Binding a Toprim domain-containing protein with a helical minibinder

This site poses a problem of mixed chemistry: a binder must cover leucine, valine and proline side chains while satisfying the charges and backbone groups beside them. The target is a Toprim domain-containing protein from Sulfoacidibacillus, possibly a single domain of it.

Target sequence: MHSVIIVEGKHDKERLSPLVNAETVILCTYGIPTHDHLMELKTTIGDAQVYIFTDHDRAGRRIRGILNEEFPDAVHLHTKAEYGGVENTPLVYLTHILERYELLAETNERHM

Starting binder sequence: MSEEEREADERFRAVARVVEKHIARAGGASPGMYPRIYQRLKNASDAELERVLEEVVAEARAQ

Here is the predicted structure of the unmutated complex.
Amino acid sequence: MHSVIIVEGKHDKERLSPLVNAETVILCTYGIPTHDHLMELKTTIGDAQVYIFTDHDRAGRRIRGILNEEFPDAVHLHTKAEYGGVENTPLVYLTHILERYELLAETNERHM
Amino acid sequence: MSEEEREADERFRAVARVVEKHIARAGGASPGMYPRIYQRLKNASDAELERVLEEVVAEARAQ
Repeated sequence: MHSVIIVEGKHDKERLSPLVNAETVILCTYGIPTHDHLMELKTTIGDAQVYIFTDHDRAGRRIRGILNEEFPDAVHLHTKAEYGGVENTPLVYLTHILERYELLAETNERHM
Repeated sequence: MSEEEREADERFRAVARVVEKHIARAGGASPGMYPRIYQRLKNASDAELERVLEEVVAEARAQ
């Protein structure tokens, strides 16, 4: 089973991409998603575990609400408002969040 | 161990995994390289951990 993190834009995806494990896919809404875009997301996601990781600003809250209606079982991830969005969140903080939810780059890549 | 120490240890270990991933992906790791990176990160402040992560990520993207 794979995991999907939904973020708002390309820079959010670029911030997270180097941190996630190989089984985690990052998808972007690119703003408020249209109905057609939501249907494409649903098809791509399938039965993967969804993590919604949008910003705390007005647009991010709107997008999160729309995604929550389509993916009611999604896990909600949050950055701190003081950081100014996912793309500006310290990598150390993102690493901590991703580790907590088992989305972080993998320890089993280093065999002991 | 105090809660602060436990949280710092978790952050260090998570950062080390990301660093190791990118070093291994670059294919340039020598046998002694991982212990030295581990020692650099073990007692690093959050600010230094952030600098290391930024450097590793930036190098990975330059490829």

Every structure here, and every verdict on whether binding rises, falls or holds, is computed rather than measured. Each candidate is compared with the reference, the best design so far. Mutated residues belong to the binder, and the partners they touch belong to the target.

1. Glutamate 20 changes to arginine, glutamate 50 to lysine and arginine 61 to glutamine. Glu20 has no steady partner, and Arg61 hydrogen-bonds to the target's Glu14 backbone. Glu50, in helix 3, forms a salt bridge with Arg15, rests against Pro90, Leu91 and Val92, and hydrogen-bonds to the Leu91 and Val92 backbone. Predicted affinity is far lower, with no reliable bound arrangement. Lysine would plausibly repel Arg15 and cannot accept hydrogen bonds.

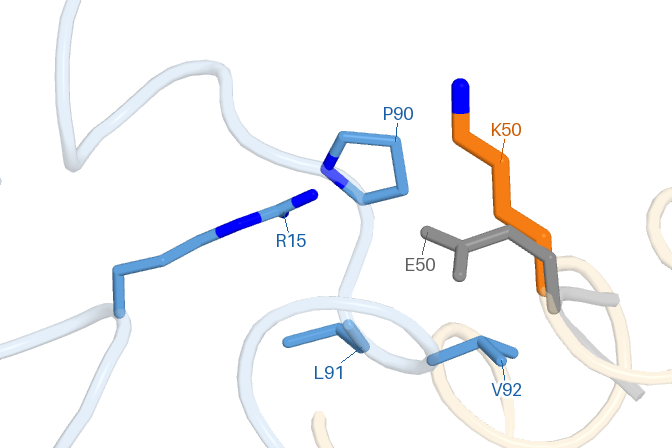
Glutamate 50 to lysine, overlaid on the reference pose near Arg15 and Pro90 to Val92, with the old side chain gray, the new orange and target residues blue. Here and below, any dashes link polar atoms that lie close in one sampled model; the description keeps to bonds found in a majority of the models.

2. This candidate takes alanine 14 to serine, aspartate 46 to lysine and leucine 49 to aspartate. Ala14, in helix 1, lies against the target's Glu99; the others graze Val92. The combination is expected to reduce affinity greatly, and no convincing complex emerges. A new carboxylate beside nonpolar Val92 is one possible cost.

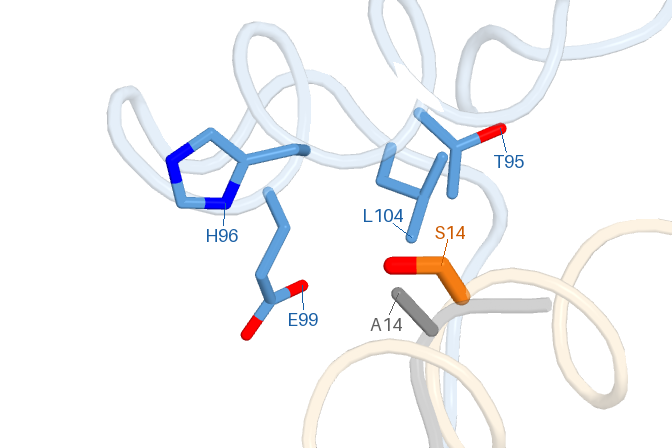
Alanine 14 to serine, overlaid on the reference pose near Thr95, His96, Glu99 and Leu104.

3. Histidine 22 becomes tryptophan, valine 57 methionine and arginine 61 lysine. His22 and Val57 touch the target's Pro18, His22 also bonding to its backbone, while Arg61 reaches Glu14. Predicted affinity is lower. Trp22 keeps histidine's contacts, Met57 adds Leu91, and the binder's Arg11 meets His96. However, Lys61 has no steady partner and the binder's Arg17 loses its backbone bond to Ala105, perhaps outweighing the added packing.

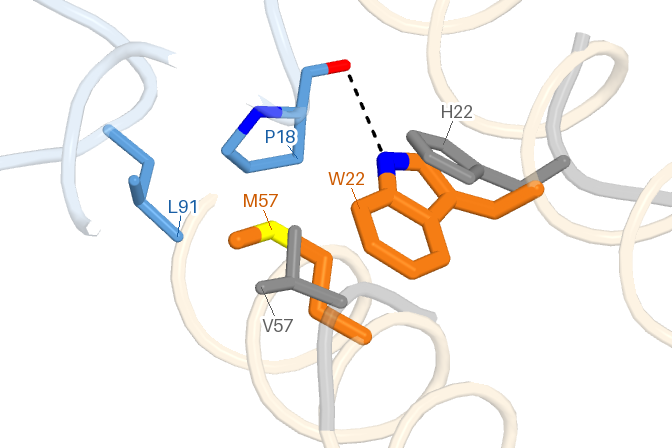
Valine 57 to methionine and histidine 22 to tryptophan, with Pro18 and Leu91.

4. Histidine 22, on the target's Pro18, changes to phenylalanine, and leucine 49, skimming Val92, to tyrosine. Modelled affinity drops steeply, leaving the binder without a dependable placement. Unlike histidine or tryptophan, phenylalanine has no ring NH to offer the backbone, though tyrosine's bulk could also be responsible.

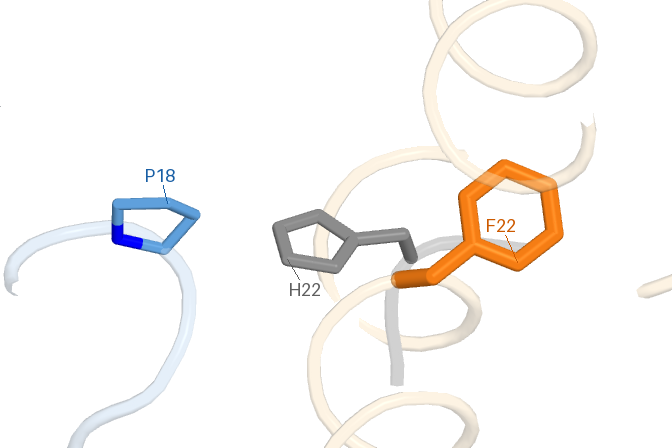
Histidine 22 to phenylalanine, overlaid on the reference pose beside Pro18.

5. Glutamate 54, against the target's Leu91, and arginine 61, bonded to Glu14, both become glutamine. Predicted affinity is essentially unchanged, and the reference stays. Gln54 keeps its packing, Gln61 merely brushes Glu14 and Pro18, and the binder's Lys21 gains a backbone bond to Pro18. Arg61's bond thus seems replaceable, strengthening the suspicion of Lys50 in candidate 1.

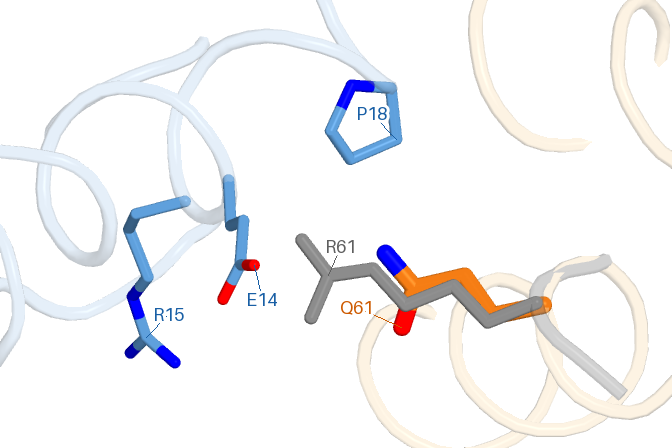
Arginine 61 to glutamine, with Glu14, Arg15 and Pro18.

6. The mutations are lysine 21 to histidine and glutamine 39 to glutamate. Lys21 bonds to the target's Val20 backbone and touches Ala105; Gln39 has no lasting contact. The pair is expected to enhance affinity and is carried forward. His21 lies against Ala105 and Glu106 and bonds to the Glu106 backbone, while the binder's Arg17 adds a backbone bond to Leu104. Glu39 stays uninvolved, so the likelier cause is a compact, hydrogen-bonding ring suiting this loop.

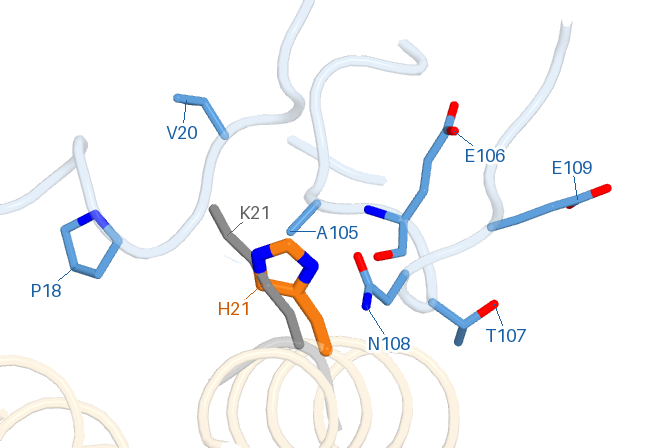
Lysine 21 to histidine, with Pro18, Val20 and Ala105 to Glu109.

7. Glutamate 20 goes to leucine, glutamate 55 to arginine and glutamate 59 to valine. Only Glu20 reaches the target, lightly, at Thr107. Predicted affinity is higher, making this the reference. Contacts are much as before and do not explain the gain; shedding negative charge may contribute.

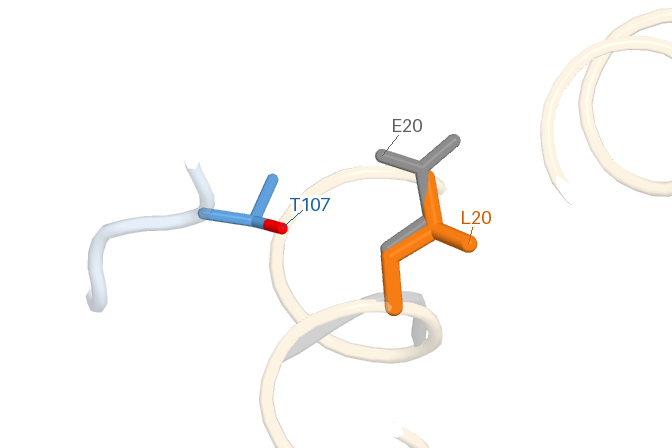
Glutamate 20 to leucine, beside Thr107.

8. Arginine 11, grazing the target's Val92, becomes phenylalanine, and glutamate 50, paired with Arg15, becomes methionine. Predicted affinity is much lower, and the docking is uncertain. Methionine could cover Leu91 and Val92 but would probably leave their backbone and Arg15 unsatisfied.

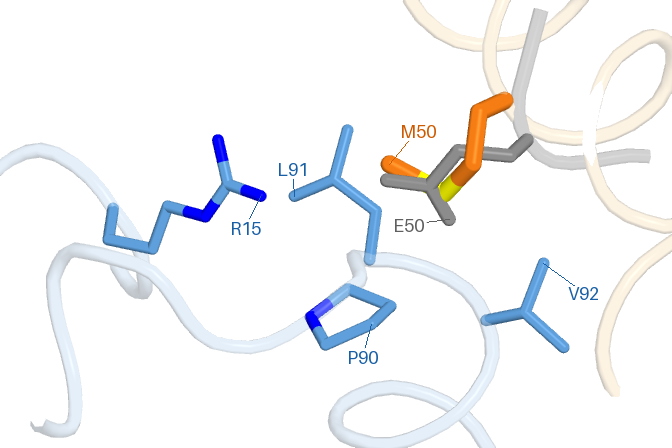
Glutamate 50 to methionine, overlaid on the reference pose near Arg15 and Pro90 to Val92.

9. Alanine 14 changes to glycine, tyrosine 38 to glutamate and leucine 53 to phenylalanine. Ala14 meets the target's Glu99, Tyr38 has no regular partner, and Leu53 sits against Leu91 and Val92. A large reduction in affinity is expected, with no trustworthy complex. Glycine may loosen helix 1, phenylalanine may crowd the interface, or losing Tyr38 may disturb the fold.

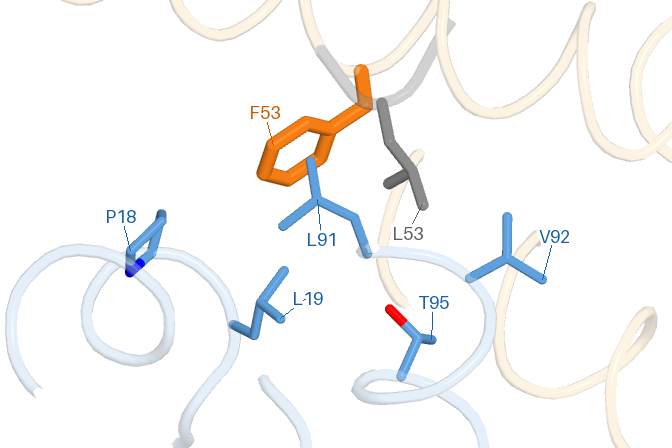
Leucine 53 to phenylalanine, overlaid on the reference pose near Pro18, Leu19, Leu91, Val92 and Thr95.

10. Aspartate 46, at the fringe of the target's Val92, becomes glutamate, and leucine 53, on Leu91 and Val92, becomes asparagine. Predicted affinity falls sharply and the binding geometry is unresolved. The first mutation is conservative, so suspicion rests on a polar amide facing a hydrophobic patch.

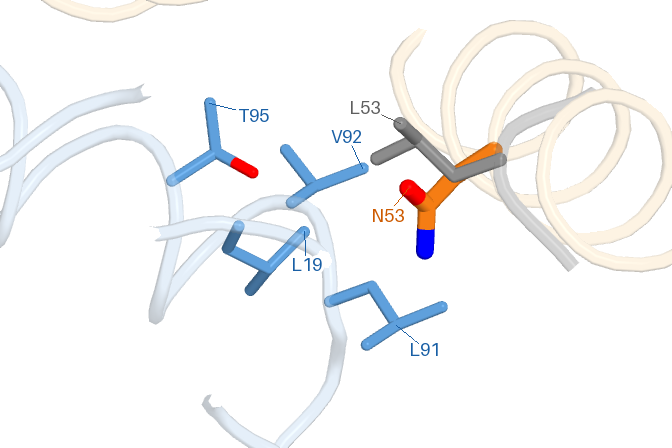
Leucine 53 to asparagine, overlaid on the reference pose near Leu19, Leu91, Val92 and Thr95.

11. This candidate takes leucine 20 to glutamate, histidine 21 to lysine and proline 35 to glutamine. Leu20 brushes the target's Thr107, His21 engages Ala105 and Glu106, and Pro35 has no steady contact. Predicted affinity is lower. Glu20 skims Thr107 and Asn108, and Gln35 finds no partner. Lys21 keeps Ala105 but trades Glu106 for backbone bonds to Pro18 and Val20, consistent with histidine suiting the loop better.

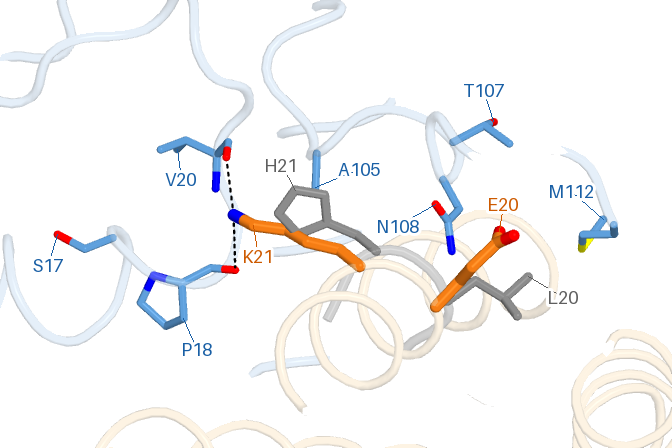
Histidine 21 to lysine and leucine 20 to glutamate, with Pro18, Val20, Ala105, Thr107 and Asn108.

12. Arginine 17 becomes alanine and glutamate 50 asparagine. Arg17 forms a salt bridge with the target's Glu99, touches Leu104 and Thr107, and bonds to the Ala105 backbone; Glu50 holds Arg15 and Pro90 to Val92. These mutations are expected to reduce affinity. Ala17 hardly reaches the loop. Asn50 keeps the Leu91 and Val92 backbone bonds, while the binder's Glu54 takes over Arg15. That the complex persists suggests a hydrogen-bond-accepting oxygen matters at position 50.

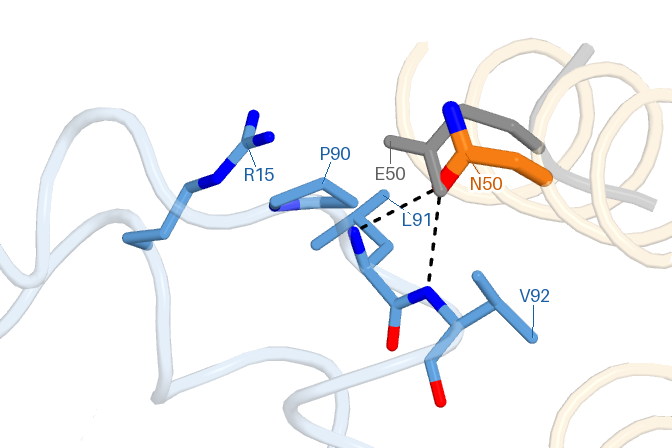
Glutamate 50 to asparagine, with Arg15 and Pro90 to Val92.

13. Alanine 14, against the target's Glu99, changes to arginine, and valine 18, against Leu19 and Leu104, to glutamate. Predicted affinity is far lower, without a credible bound structure. Burying a carboxylate between leucines is probably costly, and arginine may not fit despite Glu99's opposite charge.

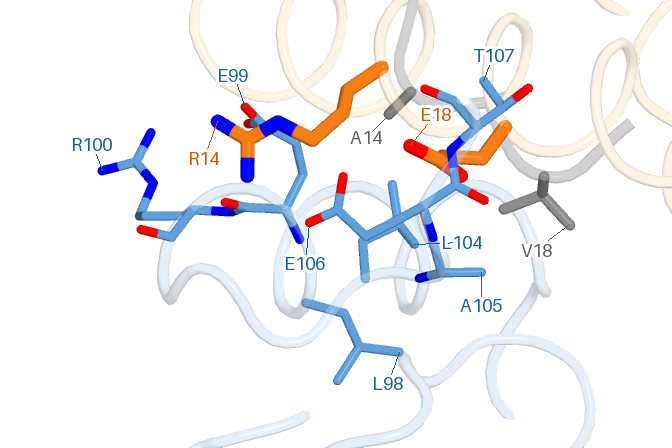
Valine 18 to glutamate and alanine 14 to arginine, overlaid on the reference pose near Glu99, Arg100 and Leu104 to Thr107.

14. Glutamate 10 becomes tryptophan and leucine 49 glutamine; the old residues only graze the target's His96 and Val92, respectively. Predicted affinity holds about level, so neither is adopted. Trp10 lies against Glu99, and Gln49 still skims Val92. Gains elsewhere, at His96, Thr107 and His111, may be offset by losses at Leu19, Leu104 and Ala105.

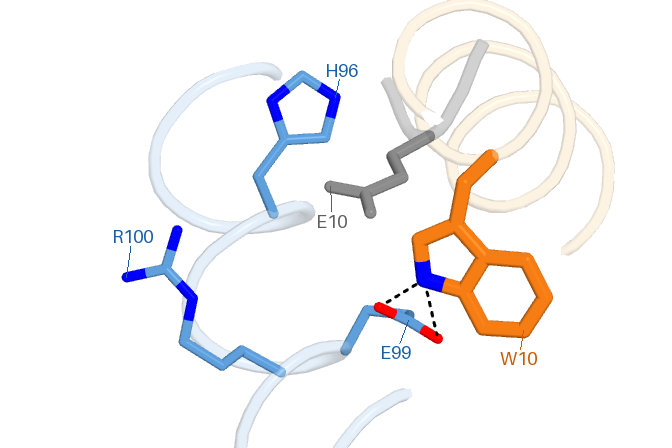
Glutamate 10 to tryptophan, with His96, Glu99 and Arg100.

15. Tyrosine 34 goes to glutamate, glutamate 50 to tryptophan and leucine 53 to asparagine. Tyr34 touches the target's Glu109, while the other two grip Leu91 and Val92. Affinity is expected to be greatly reduced, and no binding mode is well supported. Helix 3 probably loses polar and hydrophobic anchors together, and Glu34 may repel Glu109.

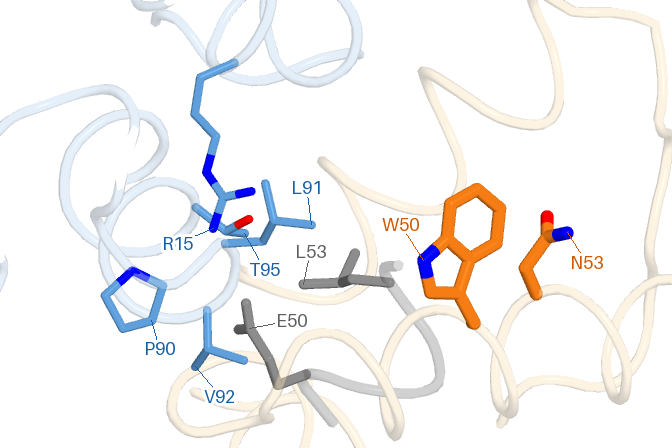
Glutamate 50 to tryptophan and leucine 53 to asparagine, overlaid on the reference pose near Arg15, Pro90 to Val92 and Thr95.

16. Phenylalanine 12 becomes arginine and methionine 33, in helix 2, leucine. Neither old residue steadily touches the target. Predicted affinity is higher, and both mutations are kept. Arg12 has no partner and Leu33 just reaches His111, but the binder's Ala29 now meets His111 and His21 gains a backbone hydrogen bond with Thr107. The benefit may be indirect, through repacking of the binder.

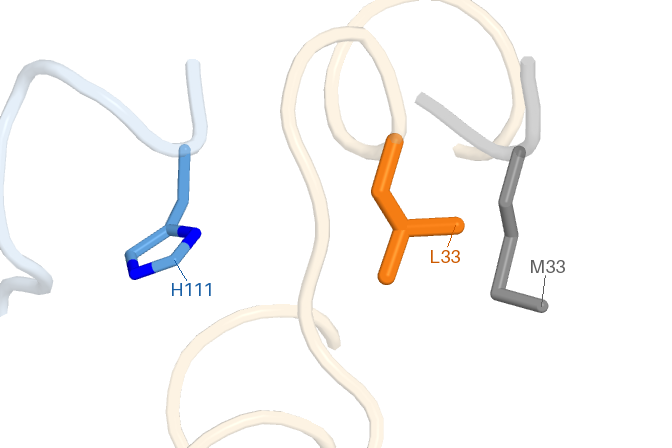
Methionine 33 to leucine, beside His111.

Candidate 16 is the best overall, with a confidently modelled interface and far higher predicted affinity than the start. It combines the mutations of candidates 6, 7 and 16.

Final binder sequence: MSEEEREADERRRAVARVVLHHIARAGGASPGLYPRIYERLKNASDAELERVLERVVAVARAQ

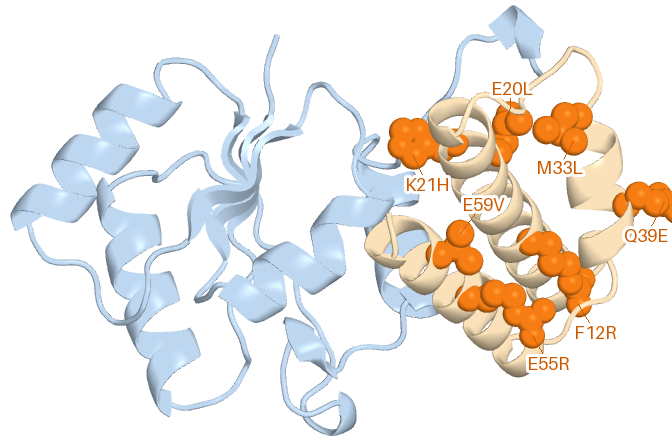
The final complex, with the target pale blue, the binder pale orange and side chains differing from the start as orange spheres.

No mutation is tested alone, so preferences at single positions are inferences. On helix 3, the predictions favor glutamate at 50, facing the target's Arg15 and the Leu91 and Val92 backbone, and leucine at 53 against those nonpolar side chains. On helix 1, they favor alanine at 14, valine at 18 between the target's leucines, and arginine at 17 and histidine at 21 along the Leu104 to Thr107 loop. A hydrogen-bonding ring at 22 and valine at 57 cover Pro18, while leucine at 20 meets Thr107 and His111. Positions 10, 49, 54 and 61 allow some variation. The predictions disfavor positive or hydrophobic residues at 50, polar or aromatic ones at 53, charge at 18, and replacing Ala14.